Biochemist: The target is a YutD family protein from the Terrabacteria group: MIIVNGKVFELVKEYREAFNEQVFREKYTEALDKYDVIVGDISSNILRLKGFTTKDPTSPNYVKNIPDYINESCNYNCPYFILKRVKNNE

The starting minibinder is: SNLSPEEVRRMVEIAKKEIEKALELIAEIDANGPDDGSVQRLDFKLIVVKFLYDEVEEDLSGADREYFRKRLDEIQAKIEEYLKKLEERKAAQ

Predicted complex (target, then binder):
């Protein structure tokens, strides 16, 4: 599992070996702390991170919007990954 | 979780709609044959439904929980079937 800023994430999906833990940690900012799903995509060799939530259907970052985000942001066949925060008790 | 009954109901309705869309996509794939793009779209829908289900599972009635489990299993099985067909197609080339 991946631990960042006191939060534990599980890698749920990885396409074309997109996930590099050190690069992810370098790109992670506290703006992502409020999200329980993180999508990463790589375009022009630059990782972008976008936070999503499972908790608020009215949010523009609700998880059902992930496919649209990937469709718009991920160049043809770009590598991407999806992390989900581990529910705890955690 | 600390979801209100209204929040649970809304999330369940959204998840059921995403399941309906996934089943429609399955019908299209069965009619036209799978390709990498269509299977990827179906896989994203499964991931989203799983996220939604995980959020509300403890608050669901037994009937709704069984419905979601059955549909998730069904969608997962179709994805595996399609991936196998794609691999067989590549091996035959």
């Amino acid at each position: 599992m991946i631990i960042v800023n006191g939060k534990v994430f599980e890698l749920v999906k990885e396409y074309r070996e997109a996930f590099n833990e050190q690069v992810f940690r370098e790109k992670y900012t506290e703006a992502l702390d409020k999200y329980d799903v993180i999508v990463g995509d790589i375009s022009s060799n630059i990782l972008r991170l976008k936070g999503f939530t499972t908790k608020d259907p009215t949010s523009p970052n609700y998880v059902k919007n992930i496919p649209d985000y990937i469709n718009e942001s991920c160049n043809y066949n770009c590598p991407y990954f999806i992390l989900k925060r581990v529910k705890n008790n955690e | 979780s600390n979801l209100s009954p209204e929040e649970v109901r809304r999330m369940v309705e959204i998840a059921k709609k995403e399941i309906e869309k996934a089943l429609e996509l399955i019908a299209e794939i069965d009619a036209n044959g799978p390709d990498d793009g269509s299977v990827q779209r179906l896989d994203f829908k499964l991931i989203v439904v799983k996220f939604l289900y995980d959020e509300v599972e403890e608050d669901l009635s037994g009937a709704d929980r069984e419905y979601f489990r059955k549909r998730l299993d069904e969608i997962q099985a179709k994805i595996e079937e399609y991936l196998k067909k794609l691999e067989e197609r590549k091996a035959a080339q």

Structural biologist: Every structure and every effect on binding here is a computational prediction, not a measurement.

Biochemist: Binder Arg41, in helix 2, has no steady contact with the target. Does R41L make a worse binder?

Structural biologist: No, it is predicted to bind better. Leu41 only grazes target Pro67, though a nonpolar side chain may suit that surface. This mutant becomes the parent sequence, the basis for edits and comparisons.

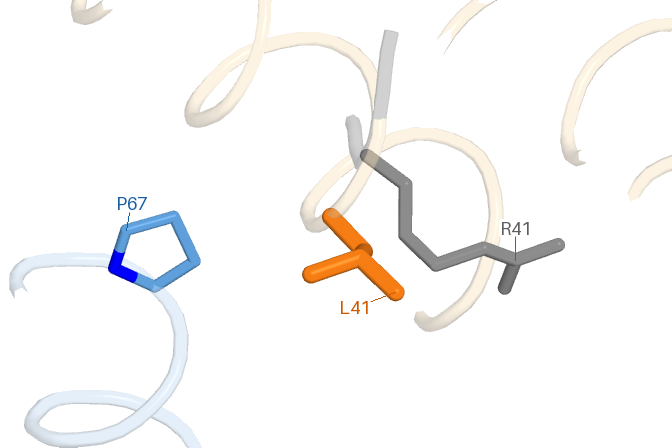
R41L beside target Pro67, with the old side chain gray, the new one orange and the target blue. The close-ups each come from a single predicted structure, whose polar contacts are dashed; the text goes by what most predictions agree on, which may be fewer bonds.

Biochemist: Binder Phe51, in helix 2, rests against target Val12, Val37, Val63, Ile82 and Lys84. With F51L, is binding tightened or loosened?

Structural biologist: Seemingly neither, in the model, so Phe51 stays. Leucine loses Val12 and Ile82 but keeps the rest, perhaps covering enough of this hydrophobic patch.

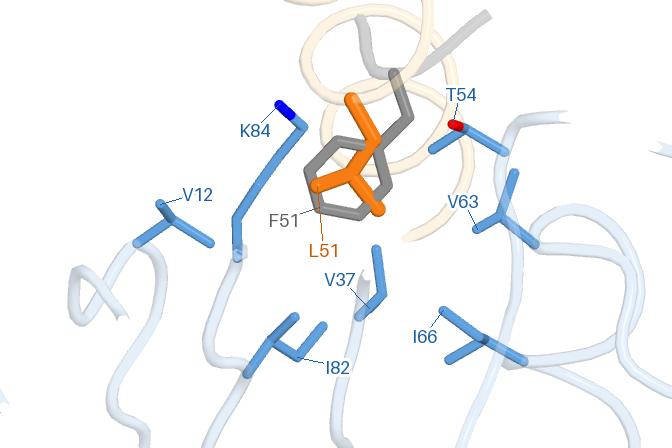
F51L with target Val12, Val37, Val63, Ile82 and Lys84.

Biochemist: Binder Phe44, in helix 2, touches target Ile66, Pro67, Ile70, Tyr80 and Ile82. Does F44Y improve binding, or is it a liability?

Structural biologist: It's a predicted liability, and is dropped. Tyrosine loses Ile66 and Ile82 and gains no hydrogen bond to the target. Its extra hydroxyl may be hard to accommodate.

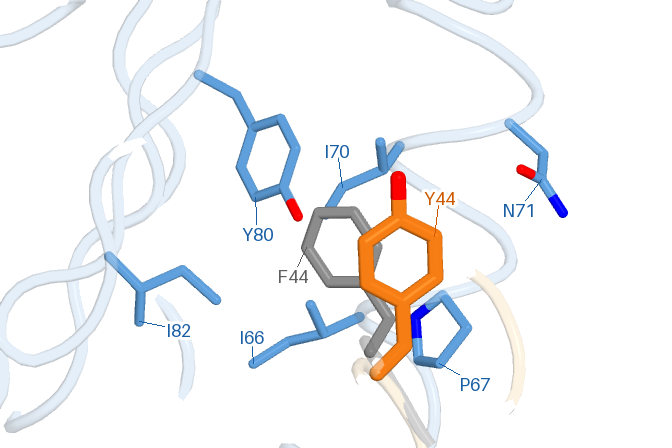
F44Y with target Ile66, Pro67, Ile70, Tyr80 and Ile82.

Biochemist: Back to binder Phe51 on its hydrophobic patch. What's your verdict on F51D: a help, a hindrance, or neither?

Structural biologist: A large hindrance to predicted binding, so it is discarded. The binder can't be placed on the target with confidence. Burying a carboxylate among valines and isoleucine would probably be costly.

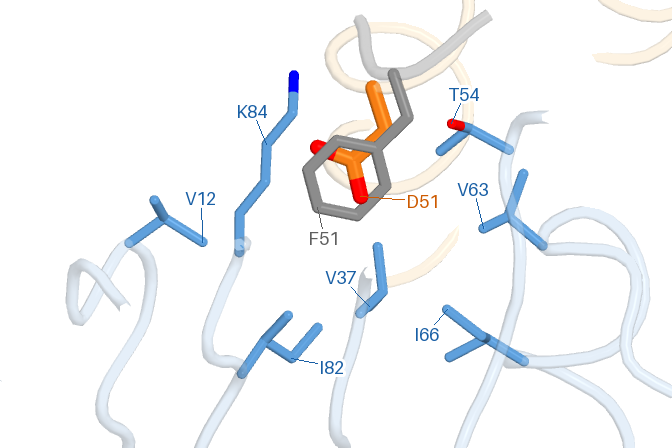
F51D with target Val12, Val37, Val63 and Ile82.

Biochemist: Binder Glu18, in helix 1, lies against target Lys64. Is the E18L mutant a worse binder than the parent sequence?

Structural biologist: Yes, it is expected to bind worse, so Glu18 stays. Leucine finds no lasting contact, and a favorable charge near the lysine may be lost.

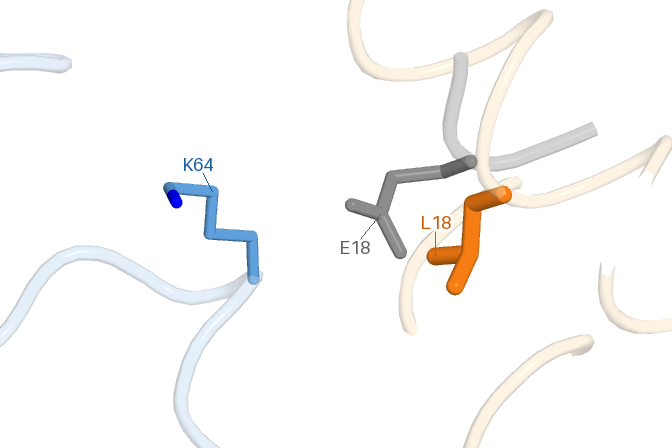
E18L with target Lys64.

Biochemist: With F44H, replacing the binder's phenyl ring beside target Pro67, Ile70 and Tyr80, is binding tightened or loosened?

Structural biologist: Neither, as computed, and the edit is left out. Histidine keeps those neighbors and hydrogen-bonds to Tyr80, possibly offsetting the loss of Ile66 and Ile82.

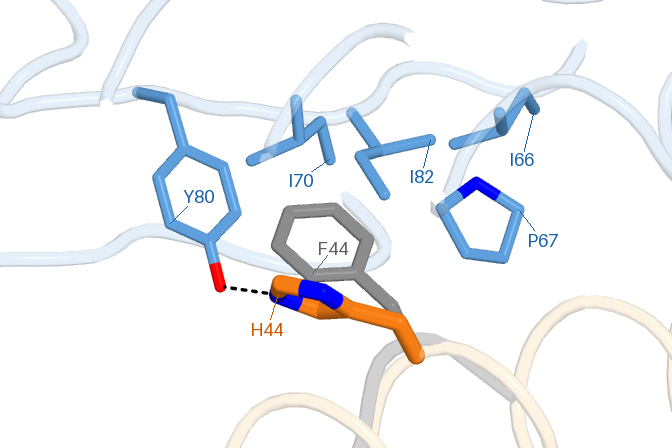
F44H with target Pro67, Ile70 and Tyr80.

Biochemist: Binder Asp43, in helix 2, forms a salt bridge with target Lys13. Is D43R an improvement or a liability?

Structural biologist: A liability in the prediction, so Asp43 stays. Arginine puts a positive charge near Lys13, probably turning attraction into repulsion.

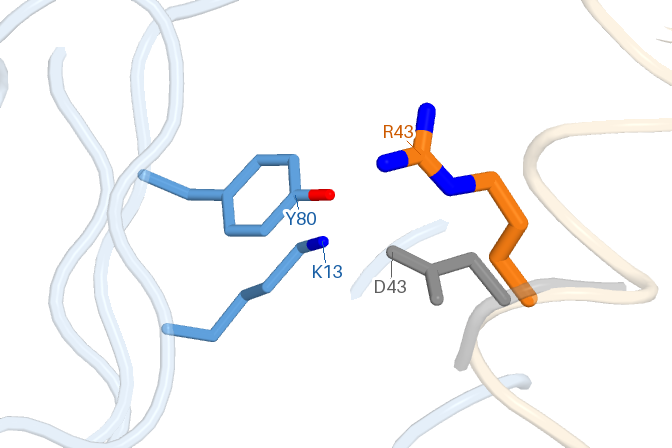
D43R with target Lys13 and Tyr80.

Biochemist: Binder Leu52, in helix 2, meets target Tyr62 and Val63. Is L52F a help, a hindrance, or neither?

Structural biologist: A major hindrance, as modelled, and it is rejected. The ring touches both, but binder Met11 and Glu55 lose their packing against target Lys55, and binder Ile14 leaves target Pro57. The added bulk may push the neighboring interface apart.

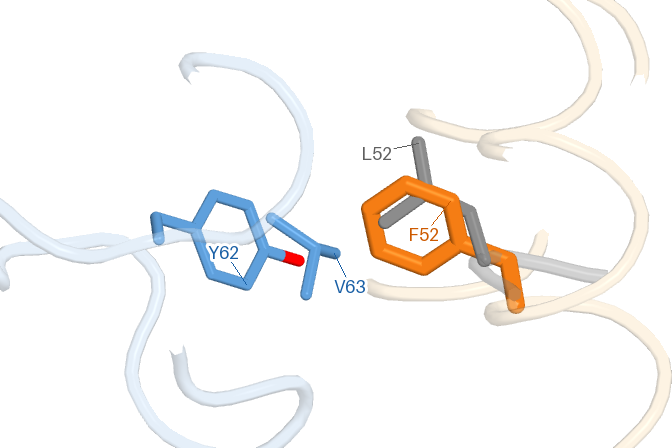
L52F with target Tyr62 and Val63.

Biochemist: At that same spot against Tyr62 and Val63, does L52I make a worse binder?

Structural biologist: No, predicted binding is better, and L52I joins the parent sequence. Ile52 touches only Tyr62, while binder Ile14 shifts from target Pro57 to Lys64. The contacts don't readily explain the gain, though different branching without extra bulk may fit better.

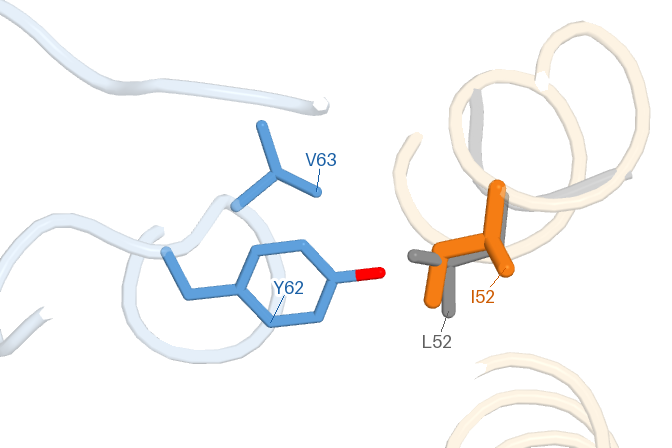
L52I with target Tyr62 and Val63.

Biochemist: Binder Gly37, in helix 2, just brushes target Tyr76. Does G37A tighten or loosen binding?

Structural biologist: Neither, by the prediction, so glycine stays. Alanine makes no consistent contact, suggesting that this position contributes little.

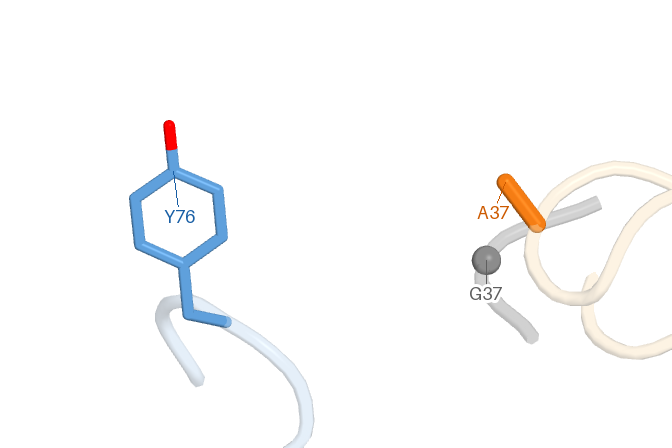
G37A with target Tyr76.

Biochemist: Binder Ile14, in helix 1, now sits against target Tyr62 and Lys64. Does I14R improve binding, or is it a liability?

Structural biologist: It's a severe predicted liability, and is dropped. Arginine reaches both residues, but its charge lies close to Lys64 and probably repels it. Binder Arg10 also loses target Pro57, and binder Val48 loses target Pro67.

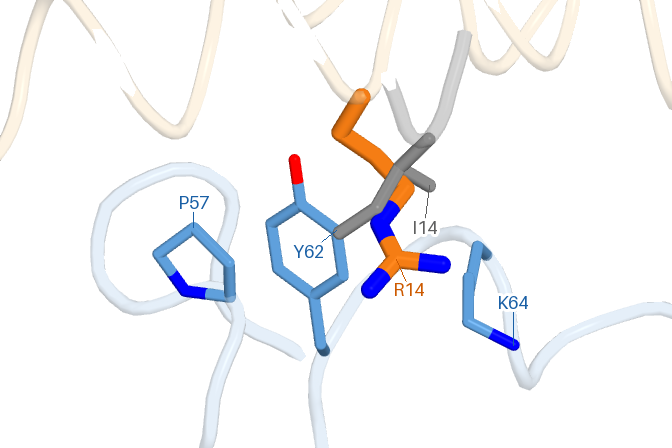
I14R with target Pro57, Tyr62 and Lys64.

Biochemist: Binder Asp54, in helix 2, has no stable target contact in the parent sequence. Your verdict on D54P: help, hindrance, or neither?

Structural biologist: Neither, really, in the model, and it isn't kept. Proline makes no steady contact either, and binder Glu55 loses its hydrogen bond to target Thr54. Proline often disrupts helices, and the contacts don't explain this tolerance.

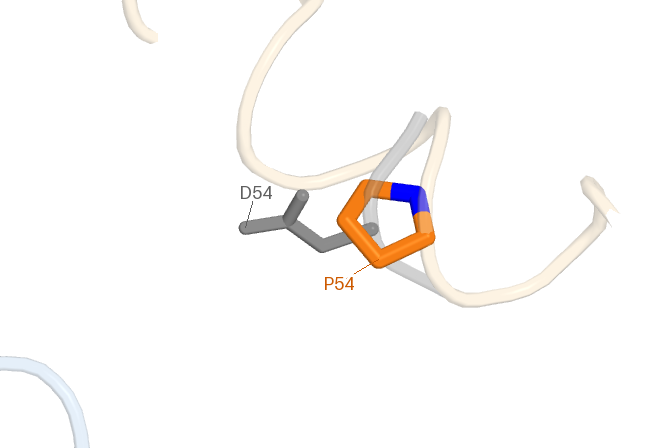
D54P, with no target residue close enough to be drawn.

Biochemist: Binder Met11, in helix 1, leans on target Lys55 and Pro57. Is the binder worse after M11S?

Structural biologist: No, it is computed to bind better, so M11S is carried forward. Serine hydrogen-bonds to target Tyr62, while binder Leu3, Glu7 and Ile52 pick up target Lys55, Pro57 and Val63, respectively. A small polar residue may let the surfaces settle together.

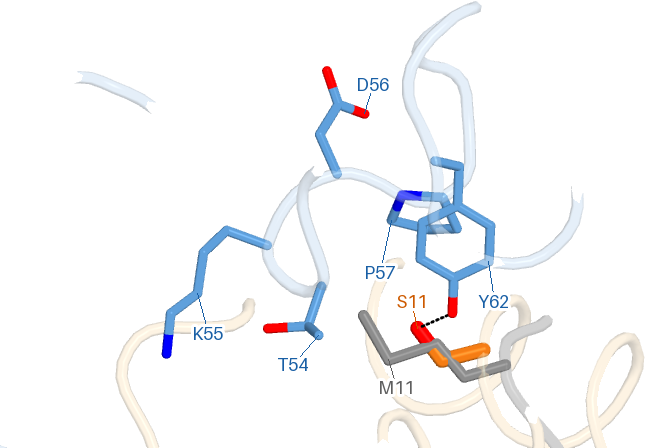
M11S with target Lys55, Pro57 and Tyr62.

Biochemist: Binder Phe44 now contacts target Pro67, Ile70, Tyr80 and Ile82. With F44L, is binding tightened or loosened?

Structural biologist: Tightened, by the look of the prediction, and F44L enters the parent sequence. Leucine trades Ile82 for target Tyr76. Binder Gln40 gains hydrogen bonds to target Lys13 and Tyr80 and touches Tyr15. Given the tyrosine and histidine mutants, this site seems to prefer something compact and nonpolar.

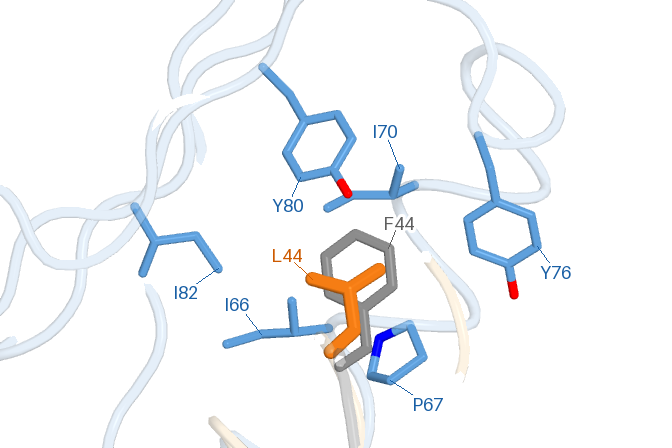
F44L with target Pro67, Ile70, Tyr76, Tyr80 and Ile82.

Biochemist: Binder Glu7, in helix 1, touches target Pro57 near the similarly charged Asp56. Is E7R an improvement or a liability?

Structural biologist: Neither; it's predicted to be neutral, so Glu7 stays. Arginine keeps Pro57, forms a salt bridge with Asp56 and hydrogen-bonds to the backbone of target Lys55. The cost of shedding water and ordering a long side chain may cancel those gains.

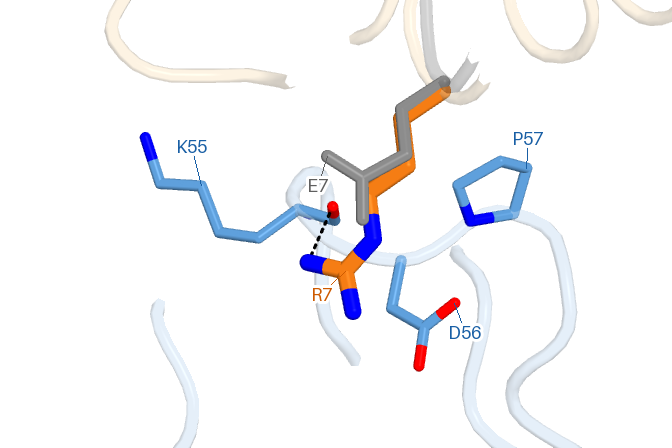
E7R with target Lys55, Asp56 and Pro57.

Biochemist: Binder Val48, in helix 2, nestles against target Val63, Lys64 and Pro67. Would you call V48M a help, a hindrance, or neither?

Structural biologist: Neither, really, as computed, so valine remains. Methionine has the same partners, which suggests room for a longer, flexible side chain.

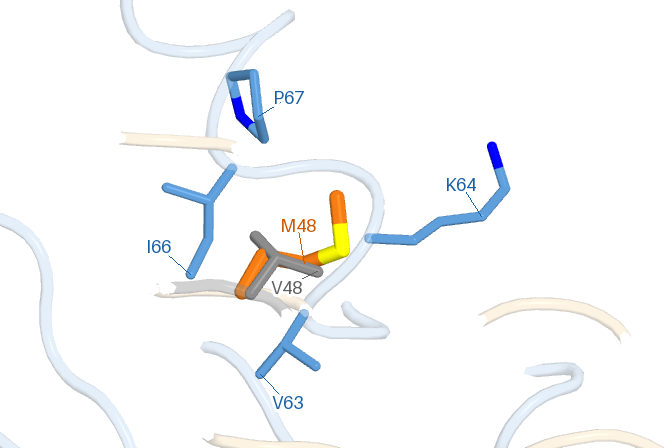
V48M with target Val63, Lys64 and Pro67.

Biochemist: Binder Asp43 still pairs with target Lys13. Is the D43Q mutant a worse binder than the parent sequence?

Structural biologist: No, it is expected to bind about the same, and isn't adopted. Glutamine hydrogen-bonds to Lys13, apparently an adequate substitute for the salt bridge, although binder Gln40 loses its own bond to that lysine.

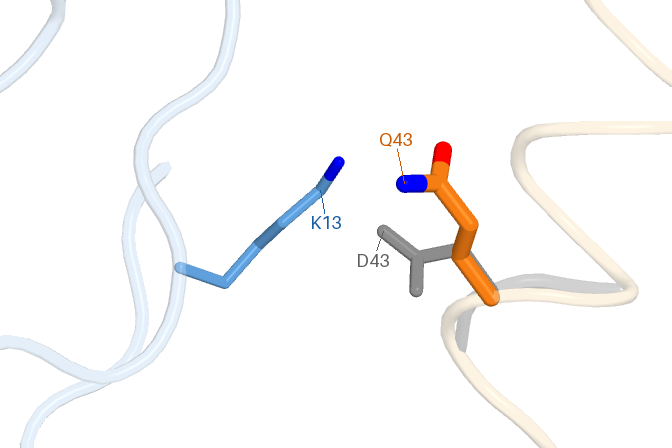
D43Q with target Lys13.

Biochemist: Which design is best overall?

Structural biologist: The one carrying R41L, L52I, M11S and F44L. It is predicted to bind far better than the starting design, with a confidently modelled interface: SNLSPEEVRRSVEIAKKEIEKALELIAEIDANGPDDGSVQLLDLKLIVVKFIYDEVEEDLSGADREYFRKRLDEIQAKIEEYLKKLEERKAAQ

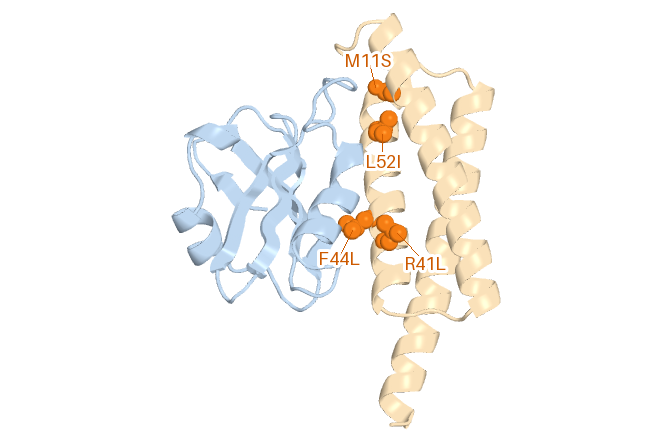
The final complex, with the target pale blue, the binder pale orange and side chains that differ from the start as orange spheres.

Biochemist: So what does this target want from a binder?

Structural biologist: The predictions favor a nonpolar face on binder helix 2. That means leucine at 44 against target Pro67, Ile70, Tyr76 and Tyr80, valine or methionine at 48, phenylalanine or leucine at 51 against target Val37 and Val63, and isoleucine at 52 beside target Tyr62. Leucine is also preferred to arginine at 41.

Around that face, they favor aspartate or glutamine at binder position 43 for target Lys13. From helix 1, they favor Ser11 bonding to target Tyr62, with Ile14 and Glu18 kept near target Lys64. Binder Gln40, Ile47 and Glu55 also make contacts, though no edit tests them.

The predictions count most heavily against aspartate at binder position 51, phenylalanine at 52 and arginine at 14, and also against tyrosine at 44, arginine at 43 and leucine at 18. Broadly, they favor keeping charge off the hydrophobic patch, extra bulk out of positions 44 and 52, and positive side chains away from target Lys13 and Lys64.